Shaping a minibinder against a Gp37 family protein

Let's begin with an aspartate. It sits on a strand of our target, a Gp37 family protein from Pasteurella multocida, where it forms an acidic patch with a neighbouring glutamate, close to a stretch of hydrophobic side chains. Facing it is an 86-residue helical minibinder. All the structures and binding effects here are computed, and it would take experiments to confirm them.

The target sequence is: MSATLPILNAFKDRLKTRFAEWDVQLMPENIESYFLAHPNGGILISYAGSTFGEPRSTAEITQTRKVHIVLTVLSRDLHNDHGALQLLDDLRLDVTGFVPPSCTKCWLVEEQFDEQQSGVWIYQLVIATQTIQIQQTQGVSTKPQLRNIIVQRTD

The starting binder is: DERILRALRRLYRRAKRAYRAFKRRARERGDTSEEASRRFMGFVRLMARIQAKMIVYQNASPDDHDVEAAEAVIRLLERRLRRLTQ

The predicted pose of the binder on its target:
């Protein structure tokens, strides 16, 4: 099961509603097909990867998973009410403390100016949240009699 | 110019491969150091920049394409990738 896509979709659904004046999408798989038609610009959401904490060794391996999400802002303006700076202010407030499925509250990691290119201002906001990576639960069941099941199987 | 987009696409794939290799090595070694964290964020940032440039260049009019400037940006990003992989 991919827990990652639900996190991305939760960002997309939230940001589409709250930033309806922007083209909010997941980062396209085929970048060449993306067309930036919206007059203000776009907010592209991508999964940047995870880091994993030390495994907790019990009957099952459990690790903390820190998930990184990147919001790429492509804005046609910079300083006005529909420009990149105002959008970034609003984005920082909106995503701080947001809770994606099975995750902790989100926090901000980094924001950076990339550059202006071809009349478009490019910024990136890196966000983290945390979840748990757990070994698949073959041994943890509503079958406290796993031994009983094994006896039946060896019949 | 399709040459610029092809070069950006190649650079993105190189960065992605290097990032995957970095993550694999860090996981195998259990490397949680501050340097590993900085390098991880360096890859994240670099890949995001390359993607953003591909999108903007793809959507810009042909009259806005400065080939020499684009090539200089590609060389800069290639240098950053090399630093991350050293």
């Amino acid at each position: 099961m991919s827990a990652t896509l639900p996190i991305l979709n939760a960002f997309k659904d939230r940001l589409k509603t709250r930033f309806a004046e922007w083209d909010v999408q997941l980062m396209p798989e085929n970048i060449e097909s993306y067309f930036l038609a919206h007059p203000n610009g776009g907010i592209l959401i991508s999964y940047a990867g995870s880091t994993f904490g030390e495994p907790r060794s019990t009957a099952e391996i459990t690790q903390t998973r820190k998930v990184h999400i990147v919001l790429t802002v492509l804005s046609r303006d910079l300083h006005n009410d529909h420009g990149a700076l105002q959008l970034l202010d609003d984005l920082r407030l909106d995503v701080t403390g947001f809770v994606p499925p099975s995750c902790t509250k989100c926090w901000l990691v980094e924001e950076q100016f990339d550059e202006q290119q071809s009349g478009v201002w490019i910024y990136q906001l890196v966000i983290a949240t945390q979840t748990i990576q757990i070994q698949q639960t073959q041994g943890v069941s509503t079958k406290p009699q796993l031994r009983n099941i094994i006896v039946q199987r060896t019949d | 110019d399709e040459r610029i987009l092809r070069a950006l696409r190649r650079l993105y794939r190189r960065a992605k491969r290097a990032y995957r290799a970095f993550k694999r090595r860090a996981r195998e070694r259990g490397d949680t150091s501050e340097e590993a964290s900085r390098r991880f964020m360096g890859f994240v940032r670099l890949m995001a920049r390359i993607q953003a440039k591909m999108i903007v260049y793809q959507n810009a009019s042909p009259d806005d394409h400065d080939v020499e400037a684009a090539e200089a940006v590609i060389r800069l990003l290639e240098r950053r990738l090399r630093r991350l992989t050293q």

That aspartate is Asp114, and binder Arg49 and Lys53 both form salt bridges with it. They belong to the binder's second helix, which supplies most of the interface, running from Phe40, against target Gly49 and His68, to Asn59, against the target loop holding Phe35.

We start on that helix with Lys53Tyr. The lysine pairs with target Asp114 and Glu115 and leans on Gln117. Honestly, this mutant looks like a large improvement in predicted binding, and it becomes the running best. The tyrosine hydrogen-bonds to Asp114 and lies against Asp114, Gln117 and Ile122. Its ring probably suits this partly hydrophobic surface while its hydroxyl satisfies the acid.

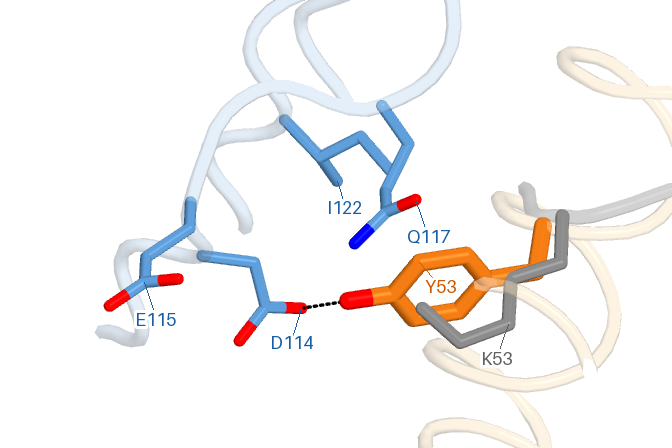
Lys53Tyr, with the old side chain gray, the new one orange, and target Asp114, Glu115, Gln117 and Ile122 blue. The close-ups each come from a single predicted structure, whose polar contacts are dashed; the text goes by what most predictions agree on, which may be fewer bonds.

Next is Met41Phe, earlier in the helix, where the methionine touches target His68, Val109 and Val126. The mutation appears detrimental to predicted binding, so methionine stays. The ring keeps His68 and Val126 but misses Val109, and binder Ala48 loses a backbone hydrogen bond to target Gln124. A flexible chain may fit here more easily.

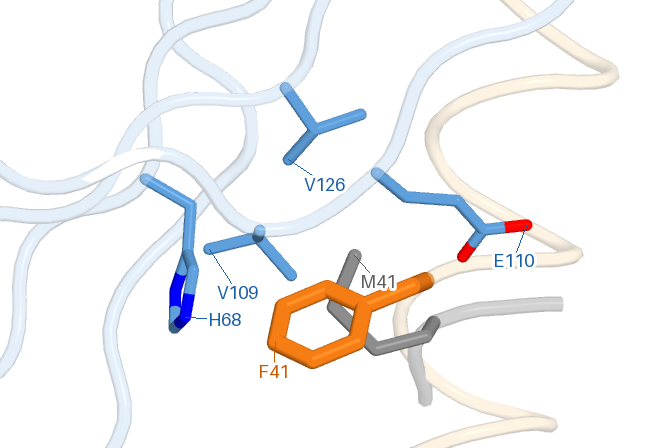
Met41Phe beside target His68, Val109, Glu110 and Val126.

Ala52Tyr replaces a mid-helix methyl group resting on target Ile122. It yields a binder expected to grip far less firmly than the running best, and we keep alanine. No reliable bound arrangement emerges, so we can only infer that the ring is too big for the space.

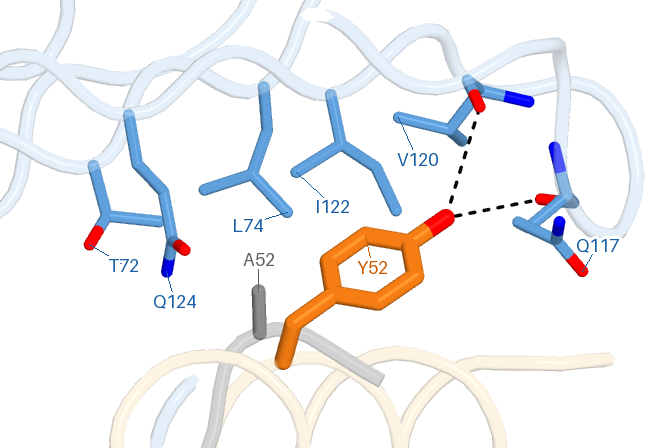
Ala52Tyr among target Thr72, Leu74, Ile122 and Gln124.

Arg49Ala trims a residue that touches target Gln112, pairs with Asp114 and has a backbone hydrogen bond with Gln124. With this mutation, the modelled binder holds the target far less firmly, and arginine stays. Alanine only grazes Asp114 and Gln124, and binder Tyr53 loses its bond to Asp114. Binder Arg80 picks up a salt bridge there, apparently too little to replace a substantial side chain.

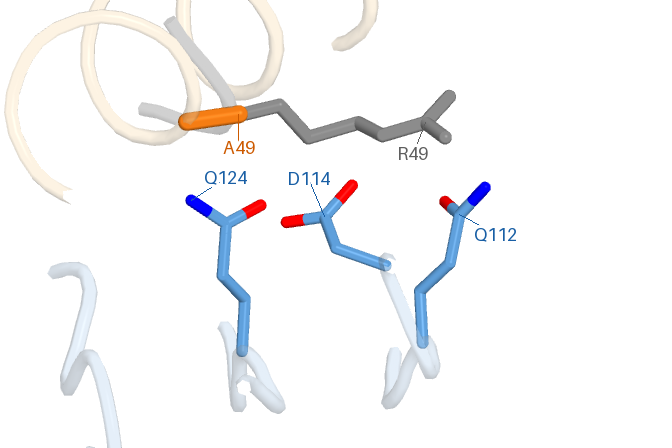
Arg49Ala facing target Gln112, Asp114 and Gln124.

Tyr53Arg exchanges the ring lying on target Asp114, Gln117 and Ile122 for a positive charge. The direction for computed binding is downward, so tyrosine remains. Arginine pairs with Asp114 and hydrogen-bonds to Gln117, but like lysine it misses Ile122. That suggests the ring's packing is worth more here than a salt bridge.

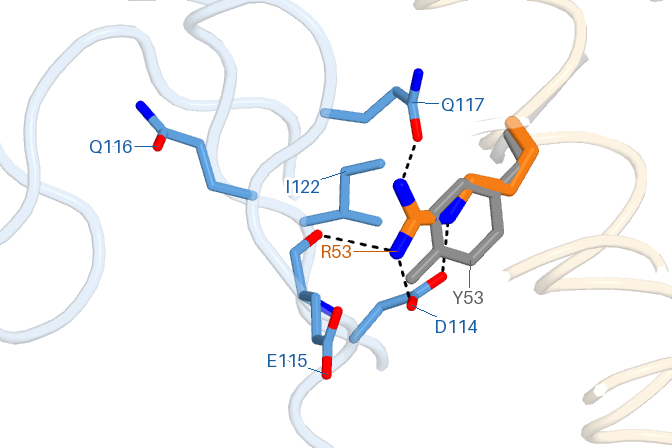
Tyr53Arg near target Asp114, Glu115, Gln117 and Ile122.

Next door, Met54Asp changes a side chain resting on Ile31, in a target helix. Honestly, the prediction looks like a wash, and we keep methionine. Aspartate still touches Ile31, but the binder shifts: its Arg45 gains target Val70 and Val126, while its Phe40 leaves Thr51 and His68. Those changes may cancel.

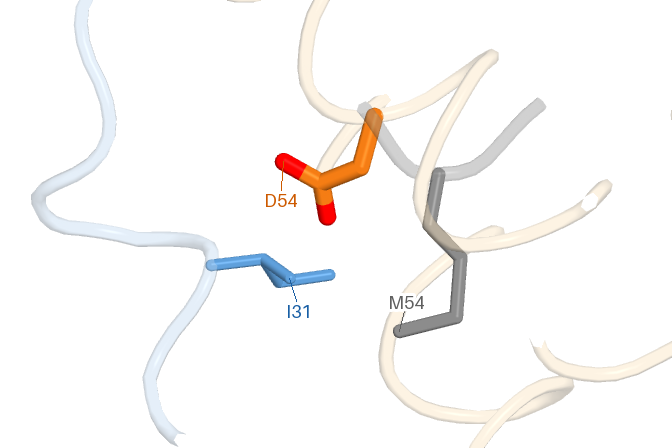
Met54Asp beside target Ile31.

Val56Ile adds one carbon to a residue nestled against target Gln117, Val120 and Ile122. It appears detrimental to modelled binding and is dropped. Isoleucine touches the same residues, so the contacts don't explain the loss.

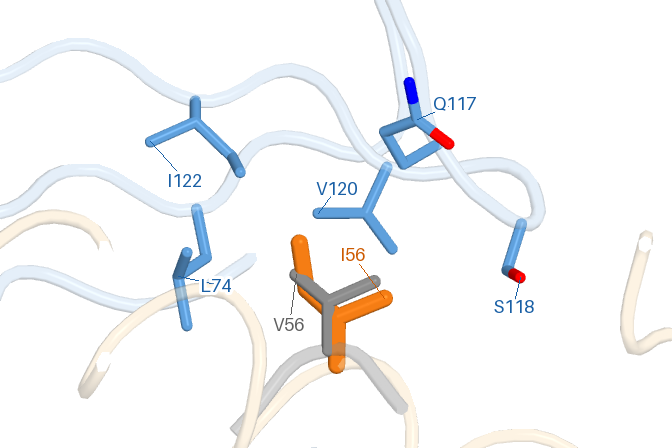
Val56Ile among target Leu74, Gln117, Val120 and Ile122.

Tyr57Phe takes the hydroxyl from a second-helix tyrosine that hydrogen-bonds to target Gln117. It yields a binder predicted to grip about as firmly as the running best, which stands. Phenylalanine just brushes Gln117 and Ser118, and binder Tyr53 loses its bond to Asp114. Neither hydrogen bond seems decisive.

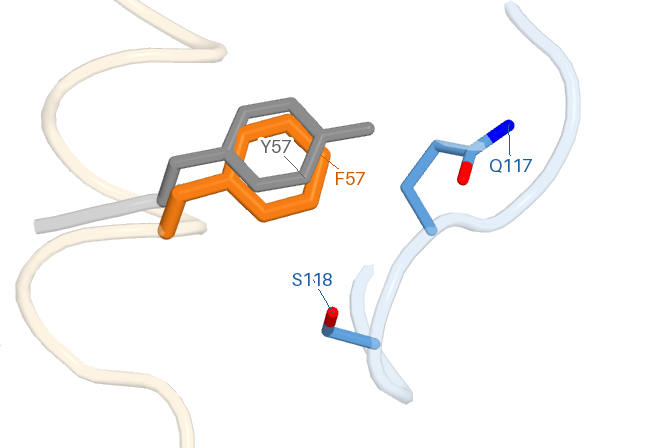
Tyr57Phe near target Gln117 and Ser118.

On the binder's third helix, Val73Leu enlarges a residue that scarcely reaches target Gln117. With it, the binder is expected to hold about as firmly, and valine stays. Leucine finds no lasting contact, as we might expect at the edge of an interface.

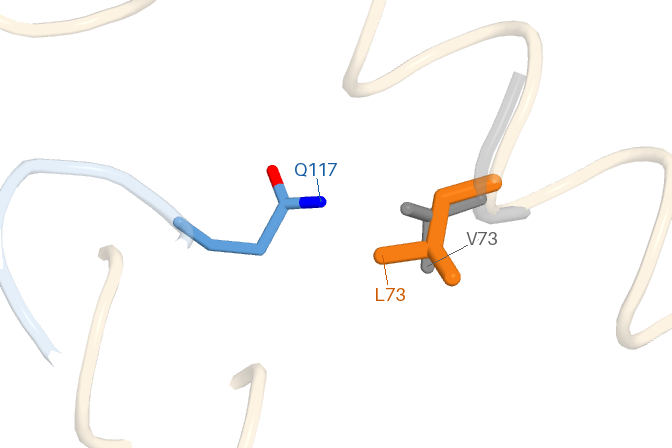
Val73Leu with target Gln117.

Back on the second helix, Phe40Glu replaces a ring lying on target Gly49, Thr51 and His68. Predicted binding moves upward, and this becomes the running best. Glutamate sits against target Ala48 and Gly49, while binder Arg45 gains Val70, Val126 and a backbone hydrogen bond with Gln124. Some contacts go, including binder Tyr19's bond to the target backbone. The helix may settle better, though similar Arg45 gains brought no net benefit with Met54Asp.

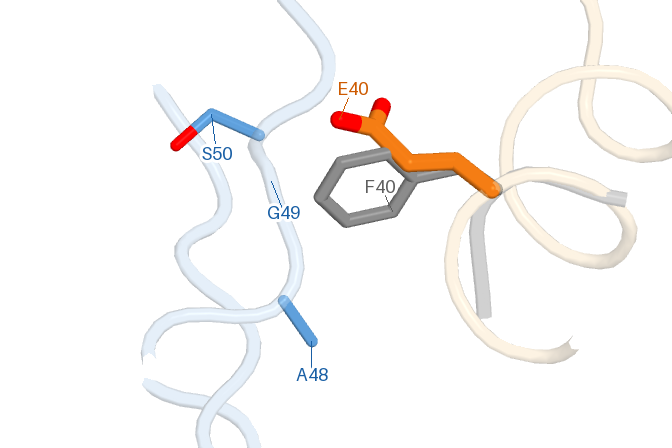
Phe40Glu, with the old binder laid onto the new pose, beside target Ala48, Gly49 and Ser50.

At the helix's other end, Asn59Tyr alters a residue touching target Phe35. Honestly, this mutant looks like a wash in the calculation, so asparagine remains. Tyrosine touches the same phenylalanine, and its extra bulk finds no new partner.

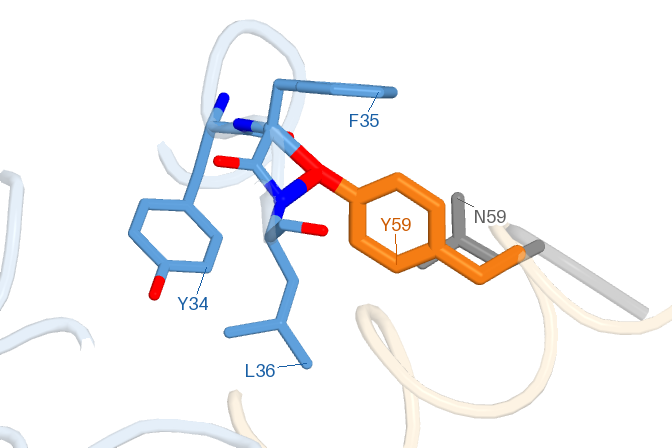
Asn59Tyr by target Tyr34, Phe35 and Leu36.

Val73Ala shortens the third-helix valine, which now rests on target Gln117. It appears inconsequential for predicted binding and isn't carried forward. Alanine hardly reaches Gln117. With both larger and smaller residues tolerated, this position probably contributes little.

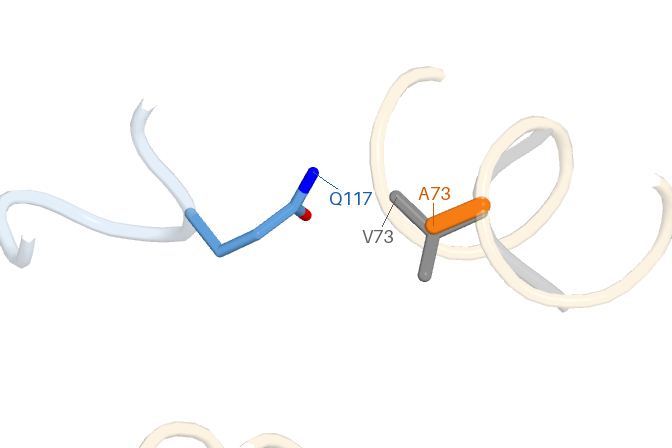
Val73Ala with target Gln117.

Ala48Met lengthens a second-helix alanine in glancing contact with target Met27, Ser46, Thr72 and Gln124. It yields a binder computed to grip far less firmly than the running best, so alanine stays. Methionine reaches target Ser46 and Val70, but binder Arg45 loses Val70 and binder Glu40 leaves the target strand. The added bulk may prop the helix away.

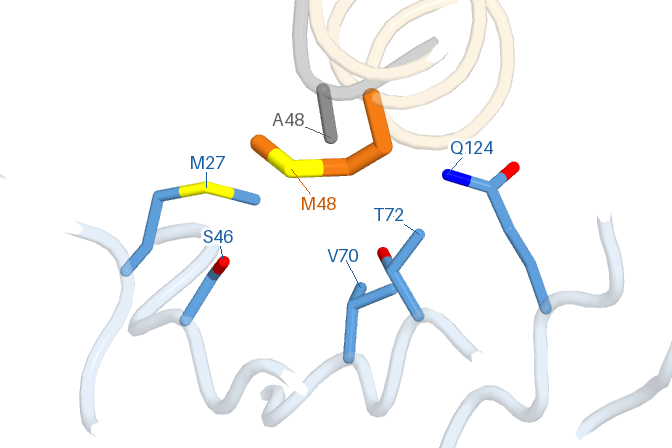
Ala48Met among target Met27, Ser46, Val70, Thr72 and Gln124.

Met41Arg revisits the methionine, which now touches only target His68. With this mutation, the modelled binder holds more firmly, and we carry it forward. Arginine keeps that contact, adds a hydrogen bond to His68 and forms a salt bridge with Glu110. Unlike phenylalanine, it offers flexibility and a charged tip, which likely suit these polar neighbours.

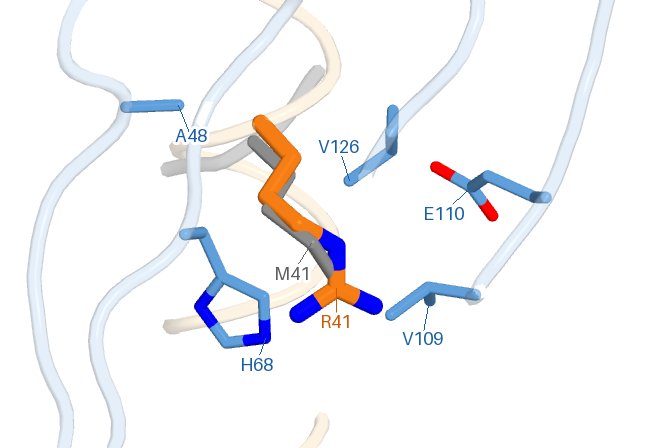
Met41Arg beside target His68, Val109, Glu110 and Val126.

Now consider Arg49Leu + His65Val + Leu76Arg. Arg49 engages target Gln112, Asp114 and Gln124, while His65, in a binder loop, and Leu76, on the third helix, have no stable target partner. The direction for predicted binding is upward, and all three join the running best. Leu49 lies against Asp114 and Gln124, Val65 skims Ser118, and Arg76 pairs with Asp114 and Glu115. Perhaps leucine supplies the bulk that alanine lacked while Arg76 takes over the charge pairing, but we can't credit any one mutation.

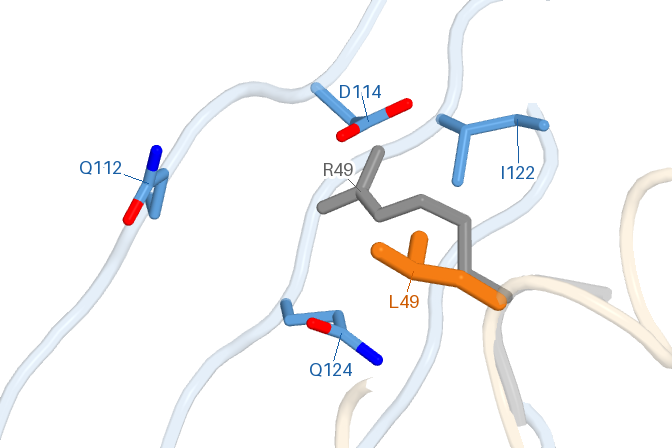
Arg49Leu facing target Gln112, Asp114, Ile122 and Gln124.

Arg45Tyr + Ala48Ser + Asn59Leu falls entirely on the second helix. Arg45 pairs with target Glu110 and lies across Val70, Gln124 and Val126; Ala48 grazes Ser46 and its neighbours; Asn59 touches Phe35. Honestly, this mutant looks like a large step backward in predicted binding, and we set it aside. Tyr45 hydrogen-bonds to Glu110, Ser48 does so to Ser46, and Leu59 moves onto Leu36. Losing Arg45's salt bridge and Val70 contact could be responsible, as could crowding at binder position 48, but these effects can't be separated.

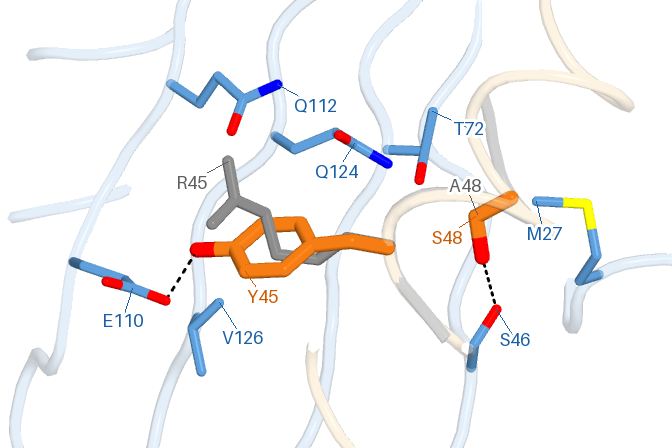
Arg45Tyr + Ala48Ser near target Ser46, Glu110, Gln124 and Val126.

Arg39Val changes a second-helix residue with no persistent target contact. It appears inconsequential for computed binding, and arginine stays. Valine doesn't engage the target either, which probably explains the indifference.

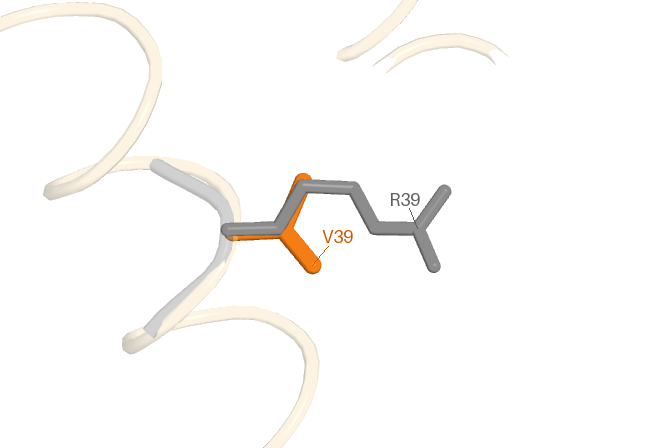
Arg39Val, with no target residue close enough to draw.

So the best design overall carries Phe40Glu + Met41Arg + Arg49Leu + Lys53Tyr + His65Val + Leu76Arg. It is predicted to bind far better than the start, with a confidently modelled interface.

Its sequence is: DERILRALRRLYRRAKRAYRAFKRRARERGDTSEEASRRERGFVRLMALIQAYMIVYQNASPDDVDVEAAEAVIRRLERRLRRLTQ

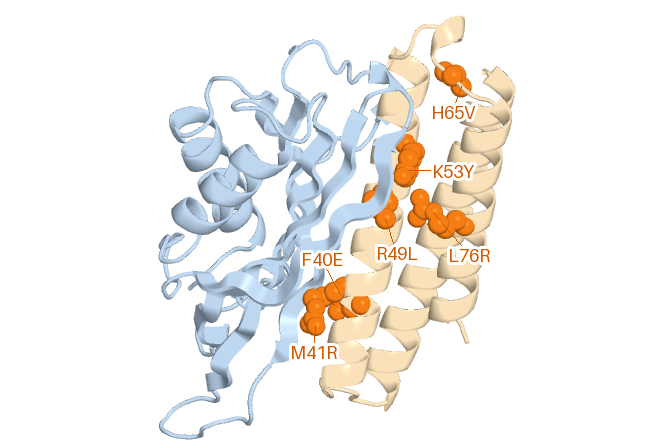
The whole final complex, with the target pale blue, the binder pale orange and side chains that differ from the start as orange spheres.

What does this target want? The predictions favor a helix lying close along its strands, with arginines at binder positions 41 and 45 to engage the surface around target His68, Glu110 and Gln124. They prefer glutamate to phenylalanine at binder position 40, and tyrosine to either lysine or arginine at 53, where the ring spans target Asp114, Gln117 and Ile122. They favor a substantial side chain at 49, with leucine working in a combination where Arg76 joins Arg80 at the target's acidic patch. Binder Gln51 and Ile55 sit against target Ile31, though neither is varied here.

The predictions also favor keeping alanine at binder positions 48 and 52, and valine at 56. They argue against enlarging those three, putting phenylalanine at 41 or cutting 49 back to alanine. Positions 39, 54, 57, 59 and 73 look more forgiving, at least for the single mutations tried.